# A nanobody against a Hydrogenothermaceae cupin

The target is a cupin domain-containing protein from Hydrogenothermaceae.

Target sequence: MALKIYPVSEKFSSEKPISEKLIATDNMVVVHFYLKKGQKIPLHASKSDVFVTVLRGKGKFFYGSEEQYELLEIEDSLYYYPEEPHGFEAEEDMIVQAVIAPNPQKKIEL

Starting nanobody, numbered sequentially along the chain: EVQLVESGGGLVQAGGSLRLSCVASGITFGDSPQAWYRQPPGNERDWVATIFPDRTYYADSVKGRFTVSRDNAKNTLYLQMNSLEPEDTATYYCWDLEDMIWGQGTLVTVSS

Here is the predicted structure of the unmutated complex.
Amino acid sequence: MALKIYPVSEKFSSEKPISEKLIATDNMVVVHFYLKKGQKIPLHASKSDVFVTVLRGKGKFFYGSEEQYELLEIEDSLYYYPEEPHGFEAEEDMIVQAVIAPNPQKKIEL
Amino acid sequence: EVQLVESGGGLVQAGGSLRLSCVASGITFGDSPQAWYRQPPGNERDWVATIFPDRTYYADSVKGRFTVSRDNAKNTLYLQMNSLEPEDTATYYCWDLEDMIWGQGTLVTVSS
């Protein structure tokens, strides 16, 4: 049966970025990131495809290194390839929806 | 309160090895991914390695020389650093991706 998800606005913290998992199955994760201006999700890599969309604000979206980035604003999306190092930094208070597939925290079924 | 505490840094000669530890308190690592970063003097913090339950990832500059691992029973993340070079001189930080927290860092100095 379908689930209706209502993102909670204003989950920002002055101390650190906030992540909220909306959906987490073996096959996918949907998460909202809340970043105050200047906060960053530092560069990292995983096995998963990552699709990000800016729901509010704008920021730098790093790929490969922090010297390479795209500037994204509301309604812009970016796709990160598996194993590609990625991260992002808020240029103003920003909400990012990430769709991540498969779930990188689940072991490959043996 | 959630804390990450790095240790194991120090002075080492080029070609040497060092093992860093990051002990977590207030959280259980479980399946949460963790990572190592480093900040060379006067530079920005650079990514070193990320660990997930079934895979690890490394920056090109450390592949083949560094190994990230963890012991969930001890709630501890490790970074084994071999074949150290002066360019590896930095303060090393651990990061927990789910809780979005940093440790306070441990200094590694590699002398020529």
């Amino acid at each position: 049966m379908a689930l209706k998800i209502y993102p909670v606005s204003e989950k920002f913290s002055s101390e650190k970025p906030i992540s909220e998992k909306l959906i987490a199955t073996d096959n996918m994760v949907v998460v909202h990131f809340y970043l105050k201006k200047g906060q960053k999700i530092p560069l990292h890599a995983s096995k998963s495809d990552v699709f990000v969309t800016v729901l509010r604000g704008k920021g730098k979206f790093f790929y490969g290194s922090e010297e390479q980035y795209e500037l994204l604003e509301i309604e812009d999306s970016l796709y990160y390839y598996p194993e590609e190092p990625h991260g992002f930094e808020a240029e103003e208070d920003m909400i990012v929806q990430a769709v991540i597939a498969p779930n990188p925290q689940k072991k490959i079924e043996l | 309160e959630v804390q990450l505490v790095e240790s194991g840094g120090g002075l080492v000669q080029a070609g040497g090895s060092l093992r860093l530890s990051c002990v977590a308190s207030g959280i259980t690592f479980g399946d949460s991914p963790q990572a190592w970063y480093r900040q060379p003097p006067g530079n920005e913090r650079d990514w070193v390695a990320t660990i997930f339950p079934d895979r690890t990832y490394y920056a090109d500059s450390v592949k083949g020389r560094f190994t990230v691992s963890r012991d969930n029973a001890k709630n501890t993340l490790y970074l084994q650093m071999n074949s150290l070079e002066p360019e590896d001189t930095a303060t090393y930080y651990c990061w927990d991706l789910e809780d979005m927290i940093w440790g306070q860092g441990t200094l590694v100095t590699v002398s020529s």

Every structure and binding outcome described here is computed rather than measured.

## Around target Q105 and the H44–K47 loop

Round 1 is P33I+D99I, which, according to the prediction, makes the binder far worse at holding the target. Originally, binder P33 in CDR1 rests against target Q105, and binder D99 in CDR3 makes a backbone hydrogen bond with target K16. The variant has no reliable pose. Either branched isoleucine could be disturbing its loop.

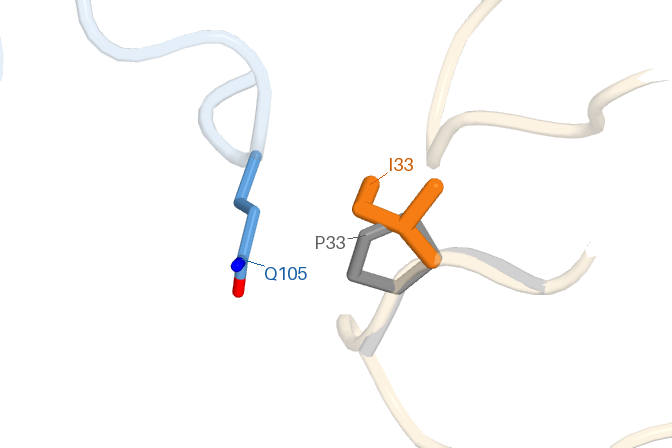
P33I overlaid on the earlier pose beside Q105, with the old side chain gray, the new one orange and target residues blue. Each close-up shows one of several predicted models, with close polar atoms joined by dashes; the text follows the consensus of the predictions, so the two can differ.

With D54Q+Y57H in round 2, the binder is expected to bind much less tightly. In CDR2, D54 forms a salt bridge with target K47, while Y57 covers target A45, S46, K47 and E83. The swaps remove a charge and shrink a ring, and the model cannot place the result confidently.

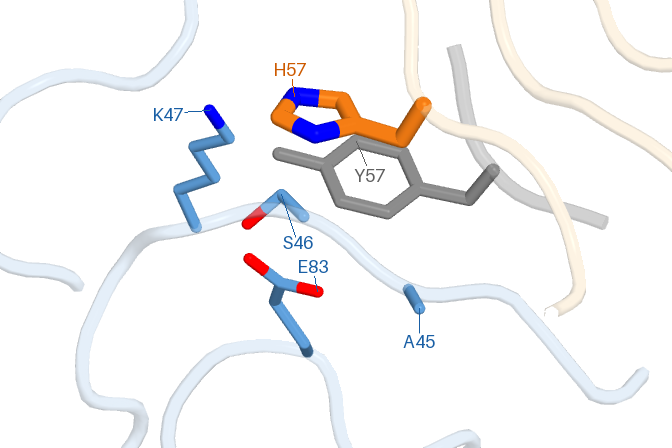
Y57H with target A45, S46, K47 and E83.

Following T50D+L97I in round 3, the modelled complex shows severely impaired binding. Binder T50 only grazes target H44 and A45, and binder L97 leans on H44. No dependable pose emerges. A partly buried carboxylate would be costly, though the isoleucine's different branching could also matter.

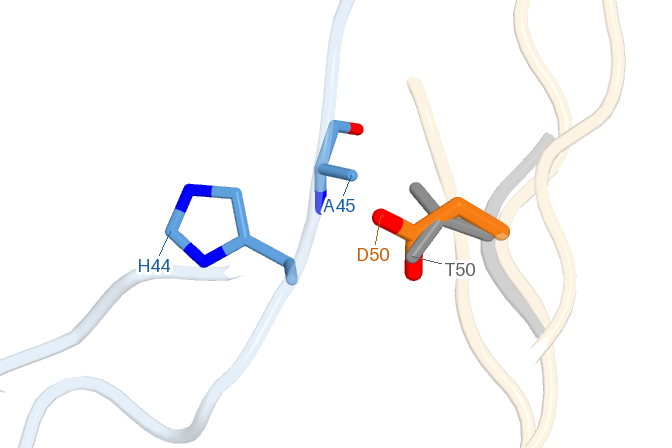
T50D overlaid on the earlier pose, near target H44 and A45.

In round 4, D31E+P53L is predicted to make the binder much worse at holding the target. Binder D31 brushes target Q105, and binder P53 sits against it. The variant's placement is uncertain, perhaps because CDR2 needs the proline to keep its turn.

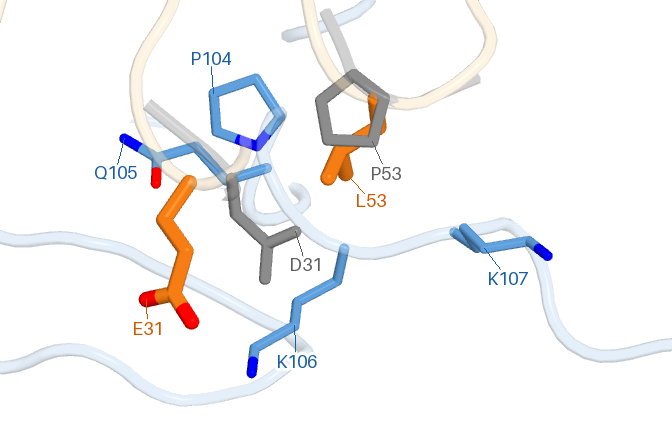
P53L and D31E overlaid on the earlier pose, beside target P104 through K107.

## Binder position 57 and CDR3

With Y57F+D99E in round 5, the binder is expected to bind more tightly, and both swaps enter the running best. Binder F57 covers the same target A45, S46, K47 and E83 as the tyrosine, without its hydrogen bond to the K47 backbone, so the hydroxyl seems dispensable. Binder E99 keeps the backbone bond to target K16. These contacts don't explain the gain, and neither swap can claim it alone.

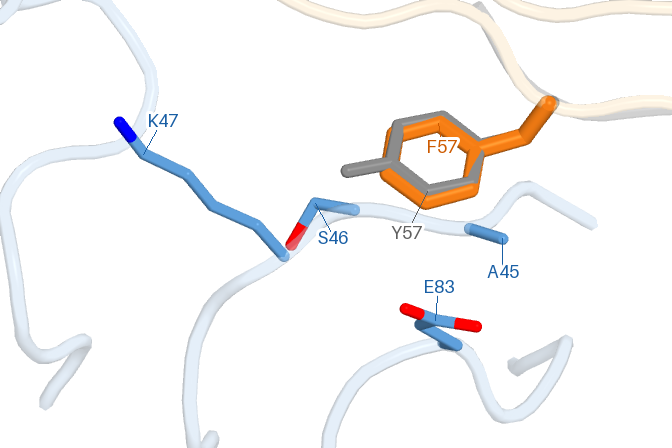
Y57F with target A45, S46, K47 and E83.

Following F57I+M100S in round 6, predicted binding is badly impaired. Binder M100 lies against target P17, F33 and I41, a hydrophobic patch that a small, polar serine would leave largely uncovered. The binder also gives up its ring at 57, and no convincing pose remains.

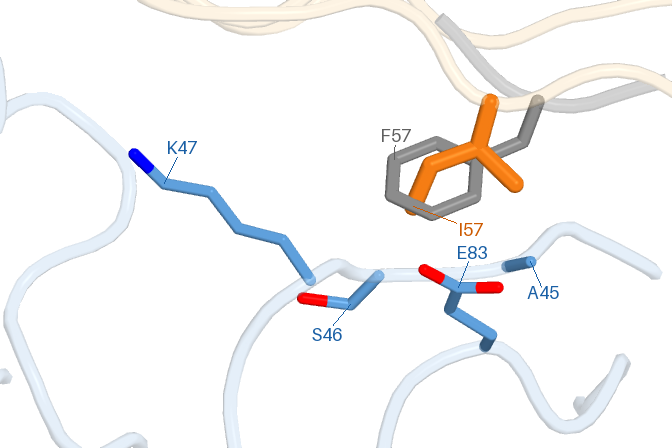
F57I with target A45, S46, K47 and E83.

Round 7 brings M100Y+I101Q and, according to the prediction, a far poorer hold on the target. Binder I101 hardly reaches target K16, so I suspect the rigid tyrosine fits the hydrophobic patch less well than methionine. With no trustworthy pose, that stays a guess.

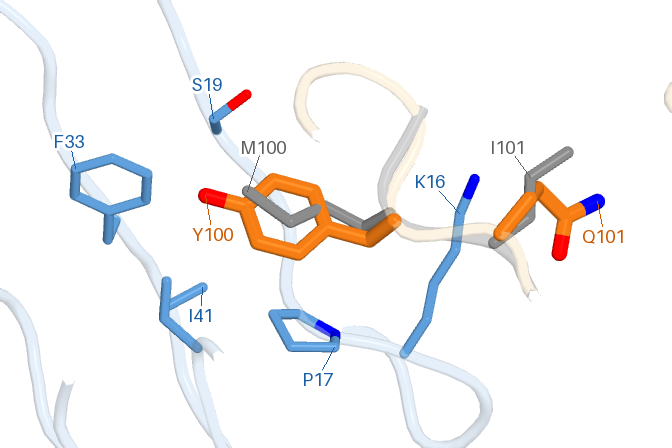
M100Y and I101Q overlaid on the earlier pose, with target K16, P17, S19, F33 and I41.

With L97Y+M100I in round 8, binding is expected to be much weaker. The binder gains bulk against target H44 and loses reach toward the hydrophobic patch. The model settles on no clear arrangement, so crowding and underfilling both remain possible.

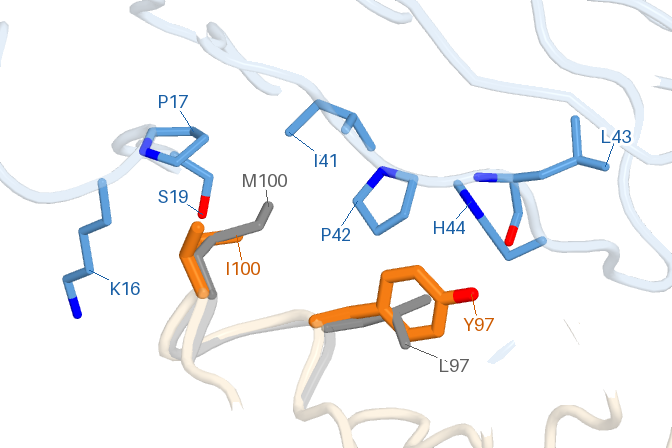
M100I and L97Y overlaid on the earlier pose, with target residues including P17, I41 and H44.

Following F57L+I101L in round 9, the computed complex shows greatly impaired binding. Binder L57 retains the ring's four partners, while binder L101 has no consistent contact. Binder framework residue W47 loses target L43 and P85, although binder F52 gains target K47 and binder E98 gains a backbone hydrogen bond with target S19. I read this as a shift that loosens the framework's fit.

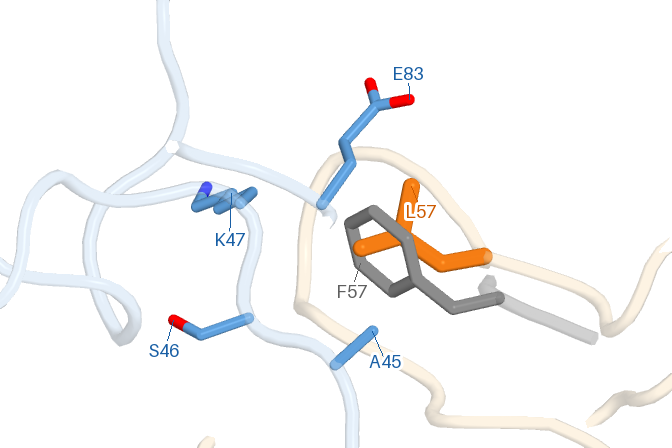
F57L with target A45, S46, K47 and E83.

Round 10, F57T+E99D, is predicted to leave the binder far worse at holding the target, and its pose is unresolved. Aspartate at binder position 99 already supported the bond to target K16 in the starting design. Suspicion therefore falls on threonine, probably too small to cover the target surface beneath F57.

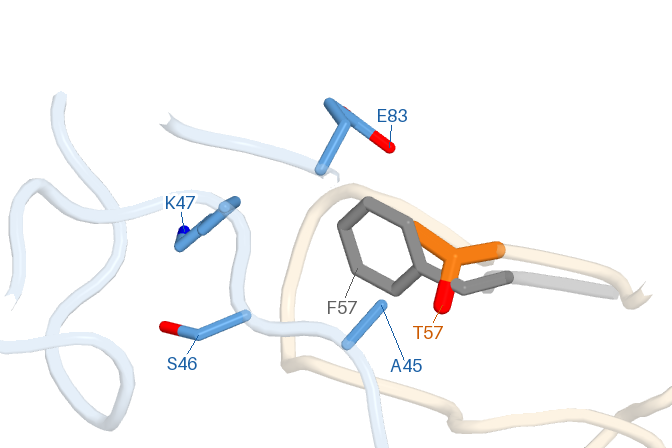
F57T with target A45, S46, K47 and E83.

## The charged and nonpolar contacts of the CDRs

With D31S+R55K in round 11, the binder is expected to bind far less tightly. Binder S31 skims target Q105 just as the aspartate does, and binder K55 preserves the arginine's salt bridge to target E83. The contacts offer no explanation for so large a drop.

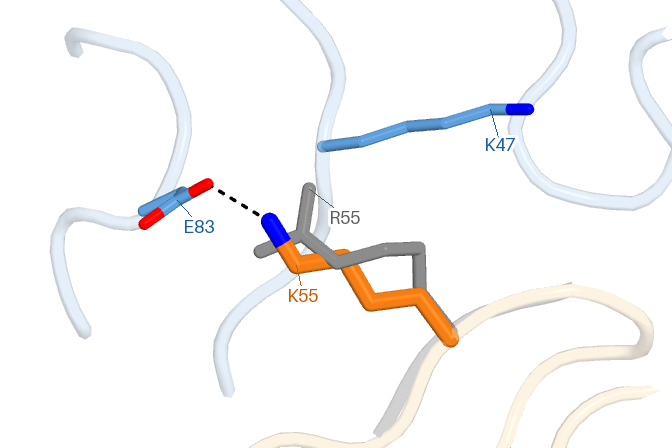
R55K with target K47 and E83.

Following E99P+M100F in round 12, modelled binding is heavily impaired, with no credible pose. Proline constrains the backbone and has no amide hydrogen, which could upset the binder's backbone bond to target K16. Next door, a stiff ring replaces the methionine that adapts to target P17, F33 and I41.

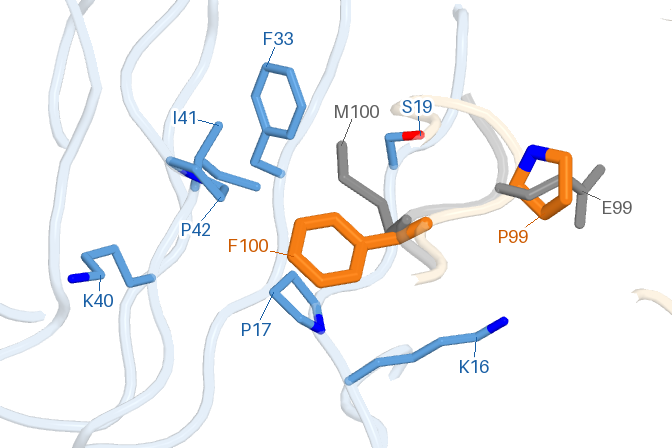
M100F and E99P with target residues including K16, P17, F33 and I41.

According to the prediction, D31E+P33F in round 13 makes the binder much worse at holding the target. Binder E31 still only grazes target Q105. The new phenylalanine meets target H44 instead of the proline's partner Q105, and binder L97 loses H44. The ring appears to displace an existing contact.

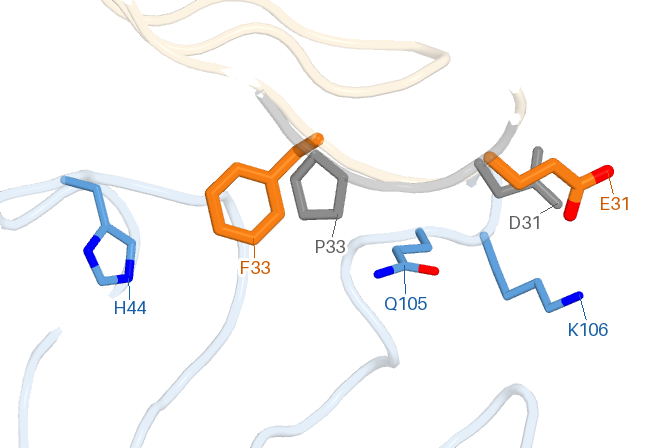
P33F and D31E with target H44, Q105 and K106.

With D54W+L97R in round 14, much looser binding is expected. Tryptophan removes the binder's acid from between target K47 and K107, and arginine puts a positive charge where leucine meets target H44. Either could be unwelcome on this lysine-rich face, but the pose is too uncertain to say.

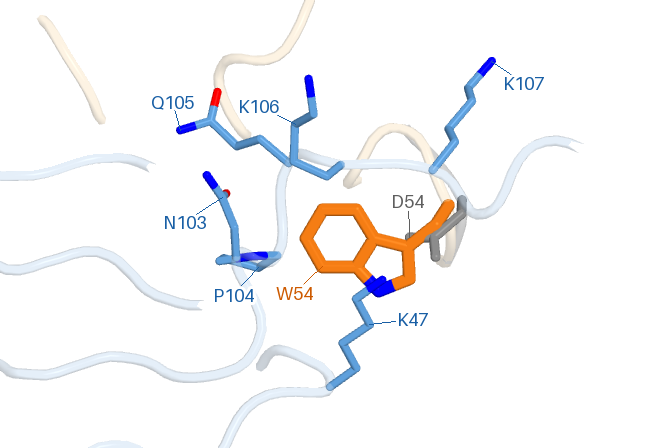
D54W overlaid on the earlier pose, with target K47 and N103 through K107.

Following S32D+F57L in round 15, predicted binding is strongly impaired. Binder D32 turns a glancing contact with target Q105 into a hydrogen bond, and binder D31 also closes on Q105. However, binder L57 loses target K47, which binder F52 picks up, while binder W47 and L97 lose target P85 and H44, respectively. Both F57L variants lose that P85 contact, suggesting that the ring helps seat the framework.

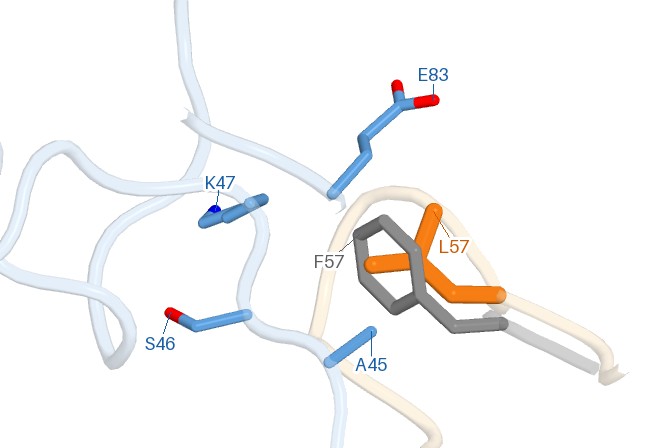
F57L with target A45, S46, K47 and E83.

In round 16, T28N+R55D is predicted to make the binder better at holding the target, and both swaps join the running best. Binder position 28 makes no stable contact before or after. Position 55 trades its salt bridge with target E83 for one with target K47, taking over from binder D54. In this design D54 hydrogen-bonds to the backbone of target I108, and binder D31 makes a backbone hydrogen bond with target Q105 and a salt bridge with target K107. An extra acid plausibly suits these lysines, though T28N could contribute indirectly.

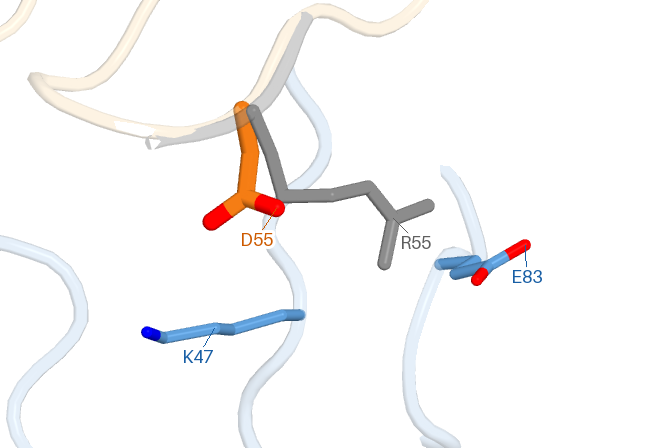
R55D with target K47 and E83.

## Binder positions 31, 52 and 100

With D31G+M100I in round 17, the binder is expected to bind less tightly. Binder G31 loses both the K107 salt bridge and the Q105 hydrogen bond, and binder D54 lets go of target I108. Binder I100 keeps target P17 and I41 but misses F33, presumably for lack of length.

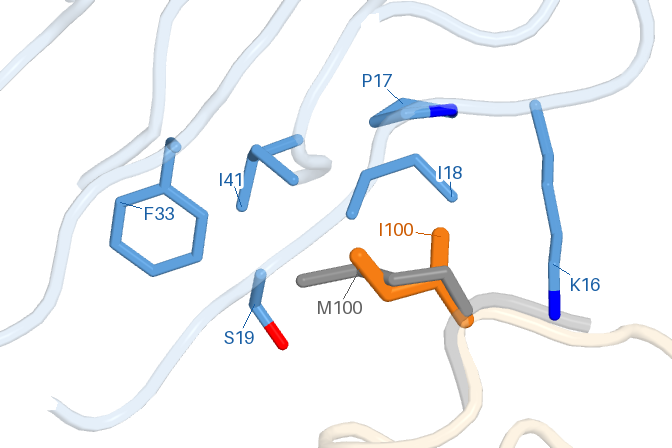
M100I with target K16 through S19, F33 and I41.

Following F52V+M100I in round 18, the modelled complex shows sharply impaired binding and no well-defined pose. Binder F52 spans target S46, P104 and Q105, a long reach for valine. Since I100 allows a pose in the previous round, the valine or the combination is the likelier trouble.

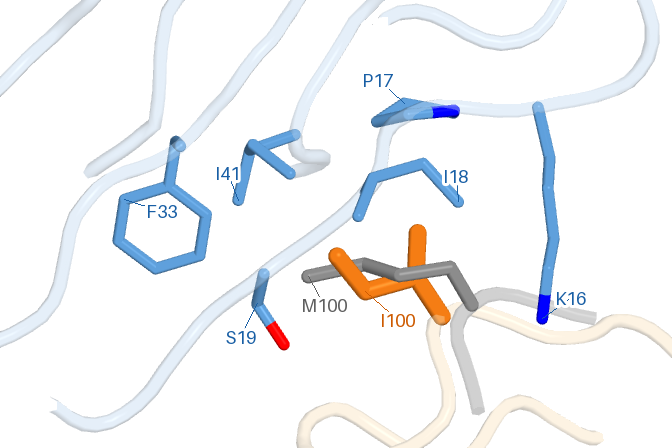
M100I with target K16 through S19, F33 and I41.

Round 19 is D31G+F52V, which, according to the prediction, makes the binder far worse at holding the target. Binder G31 again just brushes target Q105, binder V52 scarcely reaches target A45 and P104, and binder M100 slips off target P17. Against round 17, which shares the glycine, this suggests that F52V costs more than M100I.

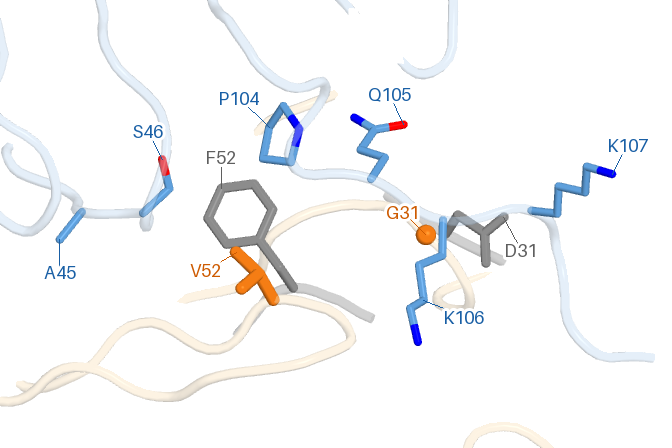
F52V and D31G with target A45, S46 and P104 through K107.

## The whole interface

The best design comes from round 16 and carries T28N+R55D+Y57F+D99E. It is predicted to bind far better than the starting nanobody, with a confidently modelled interface.

Final sequence: EVQLVESGGGLVQAGGSLRLSCVASGINFGDSPQAWYRQPPGNERDWVATIFPDDTFYADSVKGRFTVSRDNAKNTLYLQMNSLEPEDTATYYCWDLEEMIWGQGTLVTVSS

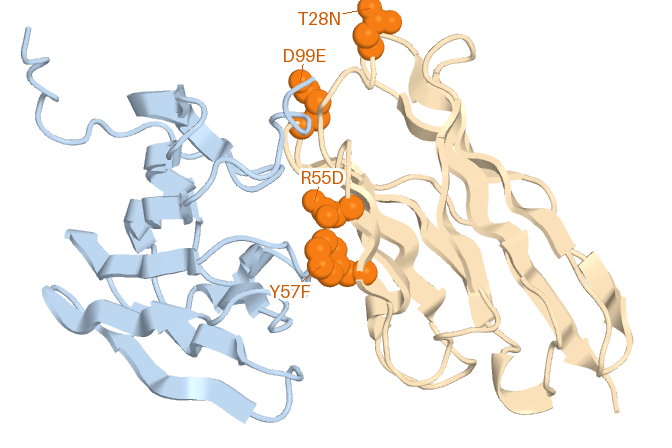
The final complex, with the target pale blue, the binder pale orange and side chains that differ from the start as orange spheres.

Because every round pairs two swaps, single-position preferences are inferences. The predictions favor aromatic rings at binder positions 52 and 57, spanning target S46 to P104 and A45 to E83. They favor flexible methionine at 100 against target P17, F33 and I41, leucine at 97 against target H44, and prolines at 33 and 53 beside target Q105. Binder Y37, W47, W95 and W102, never varied, add aromatic cover over target P42 through A45 and P85.

Around this core, the predictions favor acids facing the target's lysines: binder D31 with K107, D55 with K47, E98 with K21 and E99 with K16, with binder D54 reaching the target I108 backbone. They disfavor designs that shrink the rings at 52 or 57, replace M100, add bulk at 33 or 97, or remove the acids at 31 and 54.